Side-chain replacements in an antibody Fv modelled against signal peptidase I

The target was signal peptidase I from Cyanophyceae, possibly a single domain of it.

Target sequence (residues cited without a prefix): MLNKTRIFGGAVSGLFGLFWVNTSLAITCDRTNFESRYLVSGSMLPTLQIDDRVIIDKLIYRSTKPKRGDIILFNPTPALEQQNFKDPFIHRVIGLPGERIQVKKGKVFINRKPLTENYLSEPPKYNWGPIKIPANSYAVLGDNRNNSYDSHYWGFLPRNLIIGKAISIWFPPERKRSLINSPLPNCPLF

Starting Fv (heavy chain H: and light chain L:, each numbered sequentially): VH: EVQLVESGGGLVQPGGSLRLSCAASGFTISNYLIHWVRQAPGKGLEWVAKIKAAYRTTYYADSVKGRFTISADTSKNTAYLQMNSLRAEDTAVYYCSRDEIPGGLFVMAYWGQGTLVTVSS VL: DIQMTQSPSSLSASVGDRVTITCRASQDIRKKLAWYQQKPGKAPKLLIYSASTLQSGVPSRFSGSRSGTDFTLTISSLQPEDFATYYCQQAFNLRFATFGQGTKVEIK

Computed backbone of the complex, before any changes:
């Protein structure tokens, strides 16, 4: 199943035009650092549902590196573009640069140690690796492990293709929730 | 020209072992999904296993999991199916096939001519 | 598990007839369905993928369509070389392929 997202016009409600902001309020958002995306794929089930609308933080990775467990939006690799994938993908960061990744016996192993993955509804039913993740690249997997077109099929994601971090589901209302353990930014969640 | 040639079929006793080969030419096997599909006499097609050799990615049908092992030797451009603990119901023509890239994800565009495996006492 | 049910199991037809074969998926598989042709003693041949896209080299008399979970292979004017068994296959589940049981098209 392909993970496909779309820009939803006006997805972050309200107009955030120019605000008169004093220095004590300078931590408020620049809306251009966030965007809303609409899910068309089941590759992140059960975490993200088809038709969920998620907020993407495009700023966080200017000063920090993607961490294990982050849900990220990214552009297709050149090889994926040749397969006619044009839209961004959304998957979870599972392996970091330089790590050894292996899937066997229903578990992901990072540097030969099993990874605990509480977000899965079923374990992976495939084998993968062992294989070393290149410098400046990531292994990304969908939470719907056995129905996701991700790194175990097409390899590793270069850092420069990462657009941002998915931080919340904002629509539909009954699914509204944070996807991160830290407080949400003050601005983009309106 | 893309070609797949299976070999290694034959008669084997129940509980025995056999290794099938799928020699590929006209493409590099590590770049594609390679499948094994079997067909029992007078029956339909049954998918058995697949491999993406570049990342050592493998999947197995439940009917063969634990008994069959798919592998590849990229230096010989050849995929293998090691079949252990064979049963009468494993009797079939075994085909190897390749997905088409980019338009044919998990769709088998190229097939070999098959090799017959007979499991009989 | 995704089950693929073909109908009919067999049919008899004459050269020139319009032939329709149906495949039903047990759940929504979007357009992730392929059709194969197999002649006796030969390997299967891919005809159609993505429900309706003809594989290169396949005659235009073959077409595929989808309505929900129902998929149809149509041969607009049956030719002598079209007498064969036809299989559908879901490509939606990335873990494994599932084939329908086959439809044998015989000469009347």

All structures and binding effects described here were computational predictions, not measurements.

The first design carried H:K52N+H:R56K+H:Y59I, all in CDR-H2. H:K52 and H:R56 had hydrogen-bonded to the backbones of Y153 and P130, respectively, while H:Y59 lay against Y126, H152 and Y153 and bonded to the latter two. The predicted effect on binding was strongly detrimental. No reliable complex emerged, possibly because asparagine lacks lysine's reach and isoleucine has neither tyrosine's ring nor its hydroxyl. The starting Fv remained the working design.

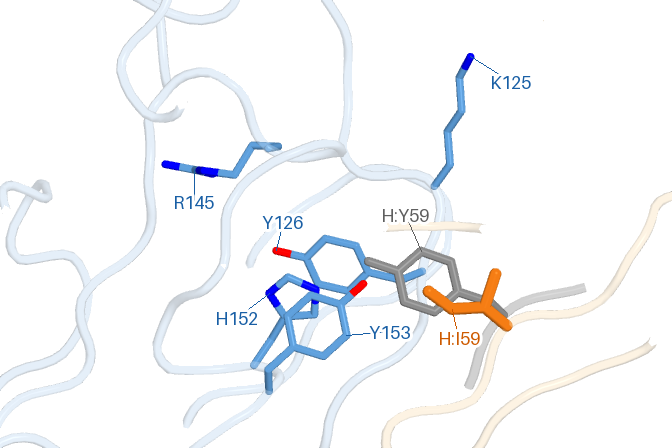
H:Y59I near K125, Y126, R145, H152 and Y153, with the old side chain gray, the new one orange and target residues blue. The close-ups each come from a single predicted structure, whose polar contacts are dashed; the description keeps to bonds found in a majority of the models.

H:I101L+H:F106Y altered CDR-H3, where H:I101 had touched Q83 and H:F106 had rested on Y149 and Y153. Adding the pair was predicted to make binding much weaker. The Fv could not be placed with confidence. Both replacements were conservative, and although a new hydroxyl might fit poorly beside the two tyrosines, the cause was unresolved.

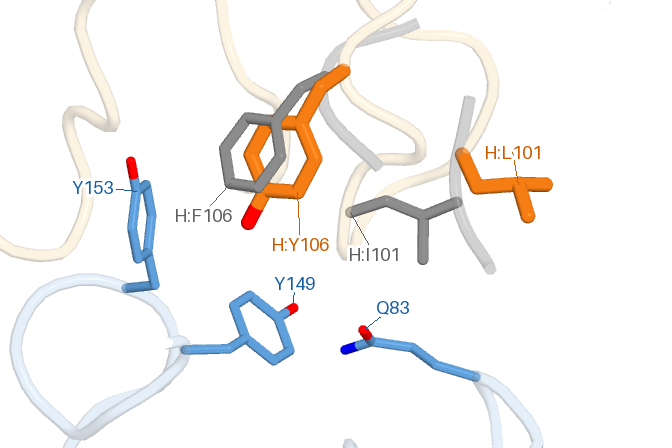
H:F106Y and H:I101L with Q83, Y149 and Y153.

H:Y59F+H:F106I changed two aromatic residues that flanked Y153. The combination made predicted binding weaker. H:F59 kept its ring contacts but, lacking a hydroxyl, lost the hydrogen bonds to H152 and Y153. H:I106 made no lasting contact, and L:L94 lost its hold on N147. Either the missing hydroxyl or the missing ring at H:106 could have been responsible.

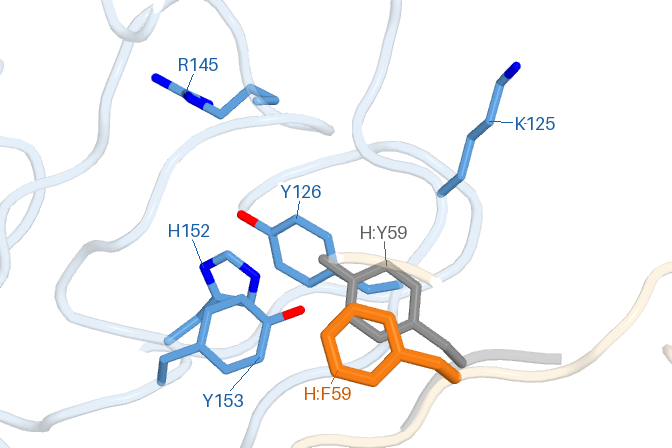
H:Y59F with K125, Y126, R145, H152 and Y153.

H:L33V+H:K52M+H:Y59K involved three neighbors of Y153: H:L33 in CDR-H1 had packed against it, H:K52 had bonded to its backbone, and H:Y59 had both packed and bonded. The modelled effect was highly unfavorable, with no dependable binding geometry. Valine is shorter than leucine, methionine cannot donate lysine's hydrogen bond, and lysine offers no flat ring, so each may have loosened the grip on Y153.

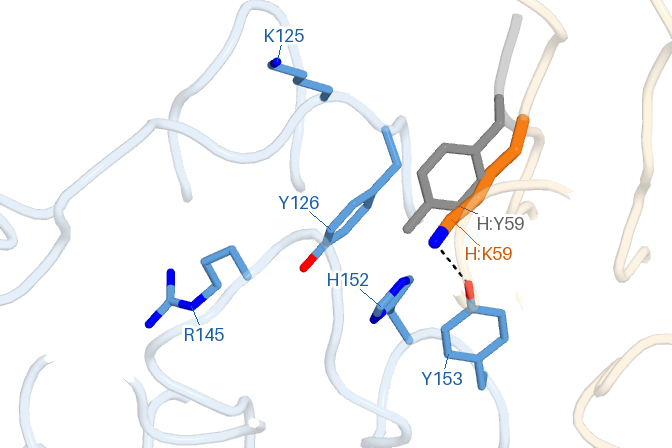
H:Y59K with K125, Y126, R145, H152 and Y153.

H:Y59D+L:L94P paired a replacement at the same tyrosine with one in CDR-L3. L:L94 had lain along N147, S148 and Y149, its backbone bonding to N147 and Y153. Adding these replacements was expected to weaken binding greatly. The position of the Fv became uncertain. Aspartate probably suited the aromatic surroundings poorly, and proline, which restricts the backbone and has no amide hydrogen, may have distorted the loop.

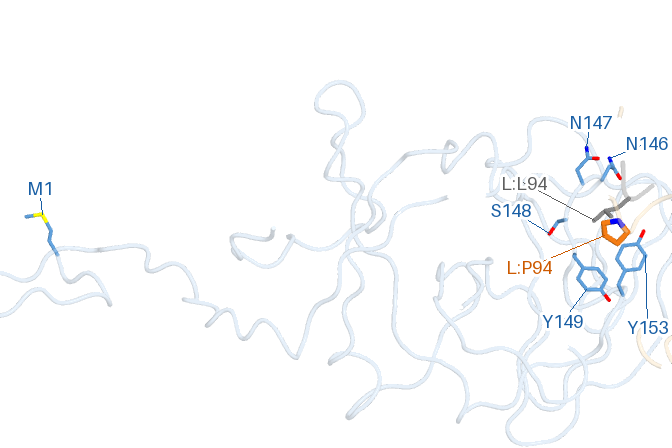
L:L94P with M1, N146, N147, S148, Y149 and Y153.

L:F92Y+L:F96M lay in CDR-L3, where L:F92 had only grazed N147 and L:F96 had no persistent target contact. The pair made computed binding stronger and entered the working design. Contacts at both positions were essentially unchanged and did not explain the gain. An indirect effect on the loop bearing L:L94 was possible.

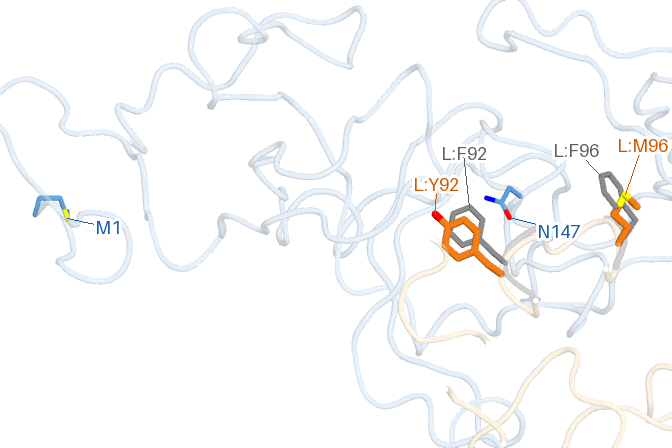
L:F92Y and L:F96M with M1 and N147.

H:R56W+H:T57I+H:Y59I returned to CDR-H2. H:R56 had engaged G129 and P130, H:T57 had packed against H152 and bonded to its backbone, and H:Y59 had contacted Y126, H152 and Y153. The predicted effect was severely detrimental, and the model did not settle on a trustworthy complex. Putting three hydrophobic side chains into a hydrogen-bonded patch probably left polar target groups without partners.

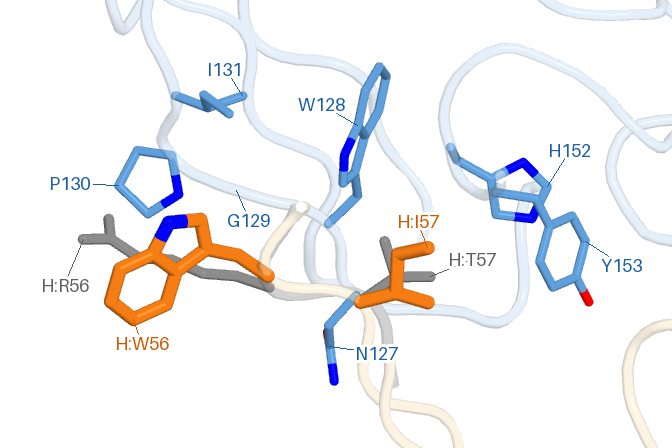
H:R56W and H:T57I with N127, W128, G129, P130, I131, H152 and Y153.

H:K52E+H:T58N replaced the lysine bonded to the Y153 backbone and a CDR-H2 threonine that bonded to N127 through both backbone and side chain. Adding them was predicted to make binding far weaker. No convincing pose was obtained. Glutamate cannot donate a hydrogen bond to a backbone carbonyl, which made H:K52E the more plausible cause.

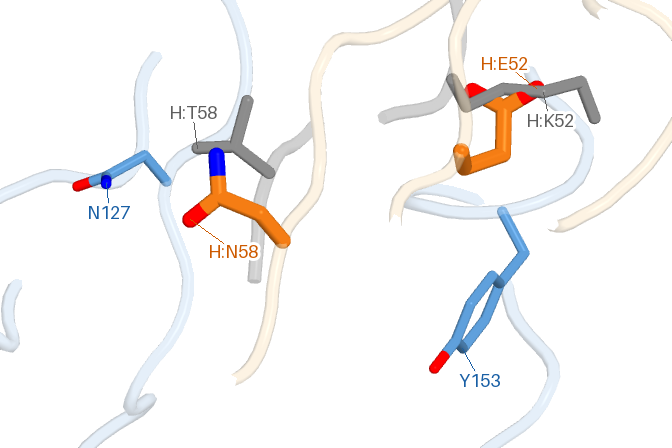
H:T58N and H:K52E with N127 and Y153.

H:L33I+H:T57S altered the leucine against Y153 and the threonine against H152. These replacements made modelled binding much weaker. H:I33 still touched Y153, and L:R95 gained contact with N146. H:S57 kept the bond to the H152 backbone but, without threonine's methyl group, no longer packed there. That loss or the different branching of isoleucine may have mattered, although the contact changes were small for so large an effect.

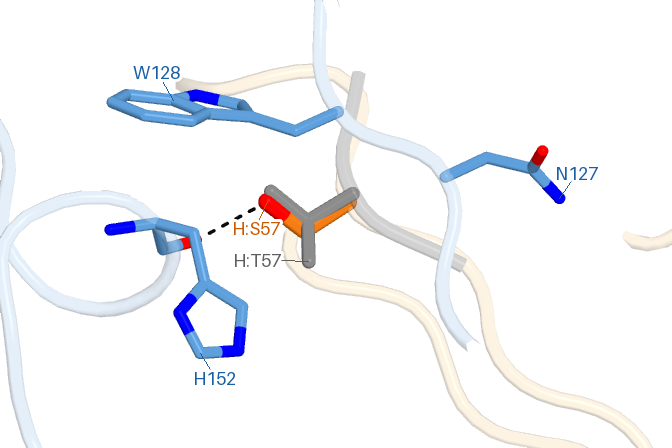
H:T57S with N127, W128 and H152.

L:L94N+L:R95W changed adjacent CDR-L3 residues. L:L94 had covered N147 to Y149 and Y153, while L:R95 lay against K125 despite their like charges. The computed effect on binding was strongly adverse, and the arrangement of the complex was left in doubt. Any relief of repulsion was presumably outweighed by the loss of leucine's nonpolar surface, the bulk of tryptophan, or both.

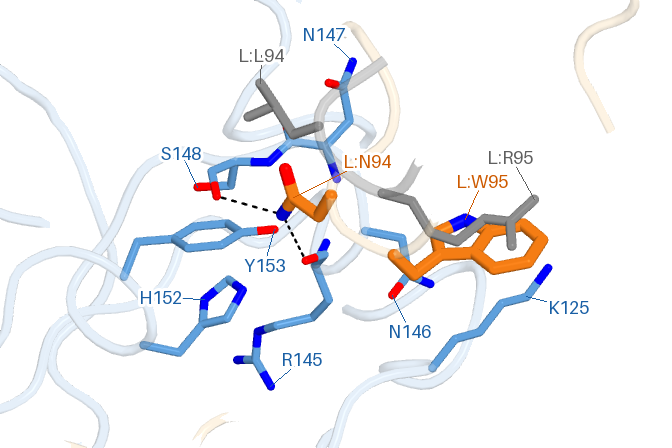
L:L94N and L:R95W with K125, R145, N146, N147, S148, H152 and Y153.

H:A54L+H:T58N combined a CDR-H2 position that scarcely reached I131 with the threonine bonded to N127. Adding the pair was expected to leave binding about the same, and it was not retained. H:L54 stayed peripheral, while H:N58 preserved the bonds to N127 and added packing. L:R30 gained a bond to the V40 backbone, and L:R95 gained packing and a backbone bond with N146. Asparagine thus appeared acceptable at H:58, further implicating H:K52E in the earlier loss.

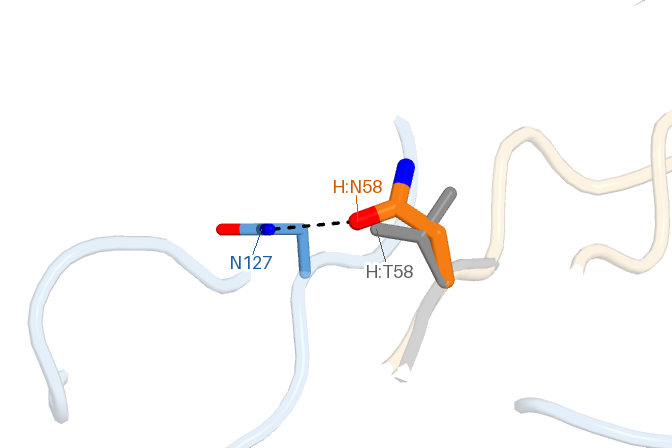
H:T58N with N127.

H:Y55F+H:G103A came next. H:Y55 in CDR-H2 had packed along Y153 to G155, bonded through its backbone to W128 and G129, and bonded through its hydroxyl to the W154 backbone. H:G103 in CDR-H3 had only brushed Q83 and N84. The pair made no appreciable difference to predicted binding and was set aside. H:F55 lost only the hydroxyl bond and H:A103 remained marginal, while H:Y59 and L:R95 gained contact with K125 and N146, respectively. The ring at H:55 therefore seemed more important than its hydroxyl.

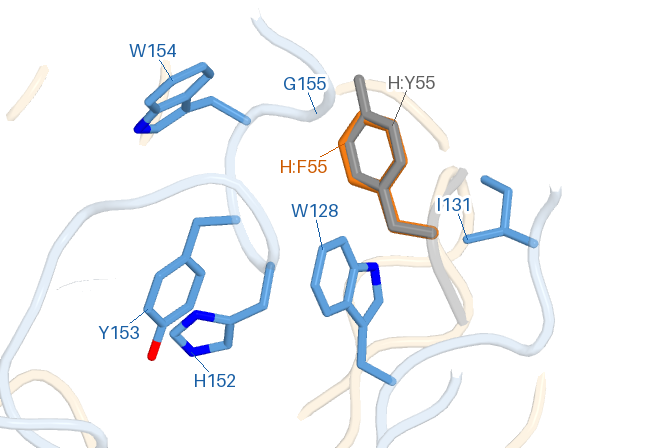
H:Y55F with W128, I131, H152, Y153, W154 and G155.

H:A54E+L:R95S replaced the alanine near I131 and the arginine against K125. The predicted effect on binding was favorable, and both joined the working design. H:E54 still made little contact. L:S95 had no charge to oppose K125, packed against N146 and formed a backbone-to-backbone bond with it. These changes may have helped, but similar N146 contacts had already appeared without a gain, and a contribution from H:E54 could not be excluded.

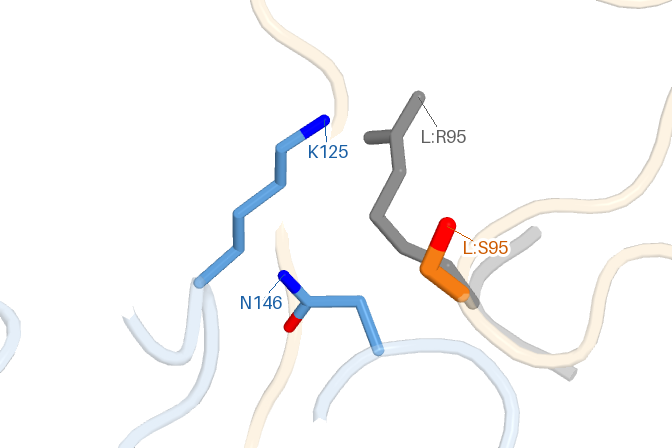
L:R95S with K125 and N146.

L:L94F+L:S95R enlarged the leucine along N147 to Y149 and restored arginine in place of the serine against N146. Adding these replacements was predicted to weaken binding sharply. No well-defined complex resulted. Because earlier designs had accommodated L:R95, the likelier cause was a phenylalanine too large or rigid for the leucine's site.

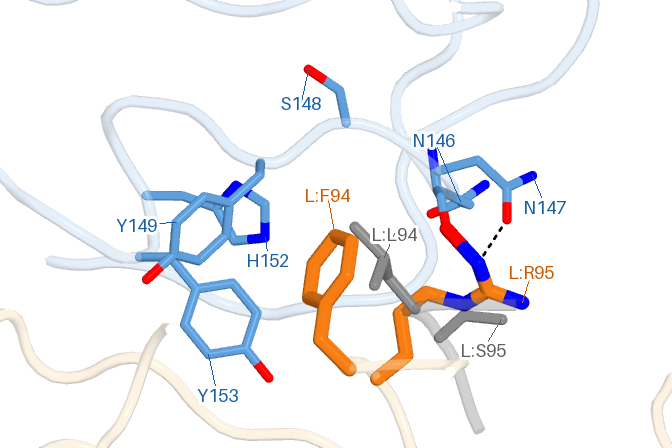
L:L94F and L:S95R with N146, N147, S148, Y149, H152 and Y153.

H:T57V+L:N93Y changed the threonine at H152 and a CDR-L3 asparagine that lightly touched N146 and N147. The pair made computed binding far weaker. H:V57 packed against W128 and H152 but could not bond to the H152 backbone, and L:Y93 barely reached N147. Together with the serine design, this suggested that H:57 needed both a hydroxyl and a methyl group, although neither replacement was tested alone.

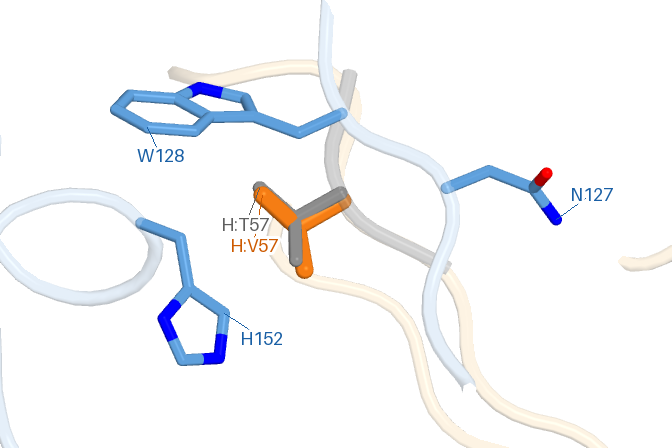
H:T57V with N127, W128 and H152.

H:G104K+L:N93Q+L:S95R involved a CDR-H3 glycine with no stable target contact, the asparagine at the edge of N146 and N147, and the serine bonded to N146. The modelled effect was favorable, and all three were carried into the working design. H:K104 made no steady contact and L:Q93 only skimmed N147. L:R95 kept the N146 contacts and again lay against K125, so removing that like-charge pairing was evidently not essential. H:Y59 also reached K125, and H:E100 gained hydrogen bonds to Q83 and Y149. A repositioned CDR-H3 may have accounted for the gain, but no single replacement could be credited.

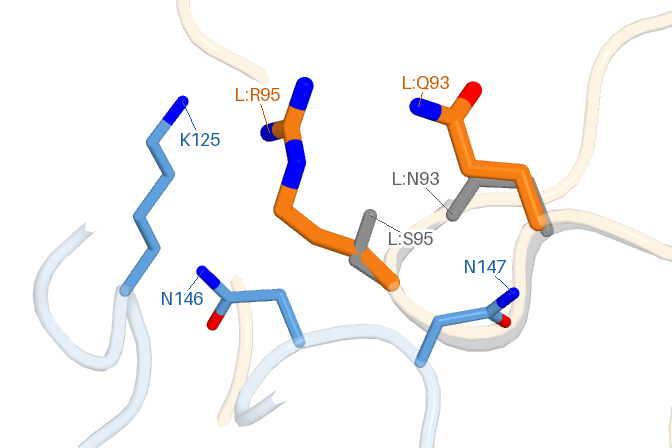
L:S95R and L:N93Q with K125, N146 and N147.

H:Y55I+H:E100H replaced the tyrosine along Y153 to G155 and the CDR-H3 glutamate bonded to Q83 and Y149. Adding them was expected to make binding much weaker. H:I55 touched I131, H152, Y153 and G155 and kept its backbone bond to W128, but lost G129 and W154. H:H100 made no sustained contact. L:L94 gained packing with Y153, whereas H:K50 lost it, H:T58 lost its side-chain bond to N127, and H:Y59 left K125. Removing the ring probably shifted CDR-H2, and losing the glutamate's bonds may have compounded this.

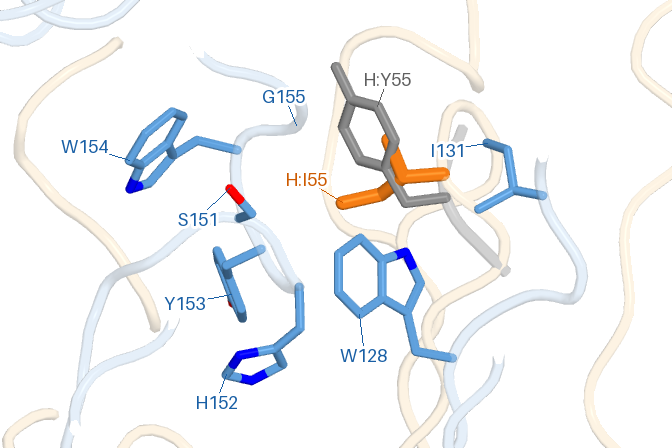
H:Y55I with W128, I131, S151, H152, Y153, W154 and G155.

The best design overall differed from the starting Fv by H:A54E+H:G104K+L:F92Y+L:N93Q+L:F96M, with L:95 returned to arginine. It was predicted to bind far better than the start, through a confidently modelled interface.

Final Fv: VH: EVQLVESGGGLVQPGGSLRLSCAASGFTISNYLIHWVRQAPGKGLEWVAKIKAEYRTTYYADSVKGRFTISADTSKNTAYLQMNSLRAEDTAVYYCSRDEIPGKLFVMAYWGQGTLVTVSS VL: DIQMTQSPSSLSASVGDRVTITCRASQDIRKKLAWYQQKPGKAPKLLIYSASTLQSGVPSRFSGSRSGTDFTLTISSLQPEDFATYYCQQAYQLRMATFGQGTKVEIK

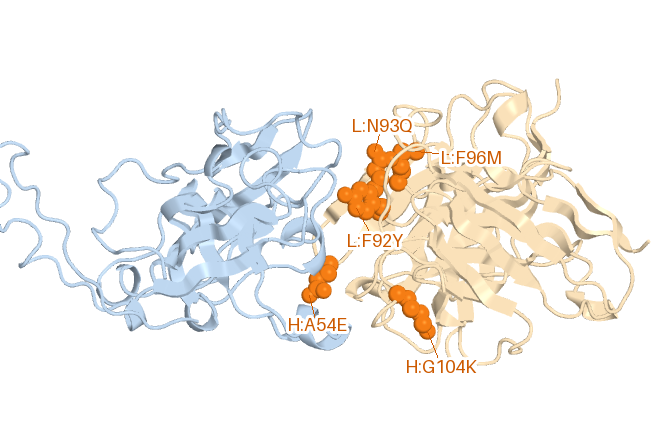
The final complex, with the target pale blue, the binder pale orange and side chains differing from the start as orange spheres.

The predictions favored preserving the residues around the target's helical H152 to W154 segment, especially Y153. These were the nonpolar H:L33 and H:F106, the long hydrogen-bond donors H:K50 and H:K52, threonine at H:57, and tyrosine at H:59. An aromatic ring was preferred at H:55, where phenylalanine also served. Along the N127 to P130 loop, the models favored backbone pairing by H:55, H:56 and H:58, with arginine retained at H:56 and a small polar residue, threonine or asparagine, at H:58. The N146 to Y149 loop was best matched by leucine at L:94 and either serine or arginine at L:95. Near Q83 and Y149, the best design used the hydrogen bonds of H:E100 and the packing of H:P102 and H:L105.

The predictions disfavored designs that removed the rings at H:55, H:59 or H:106, stripped the donor from H:52, or altered H:L33, H:T57 or L:L94, even conservatively. Because replacements were always combined, these preferences remained inferences. Every lasting replacement fell at a position that had made little or no direct contact, so the models favored varying the rim of the interface while leaving its aromatic, hydrogen-bonded center intact.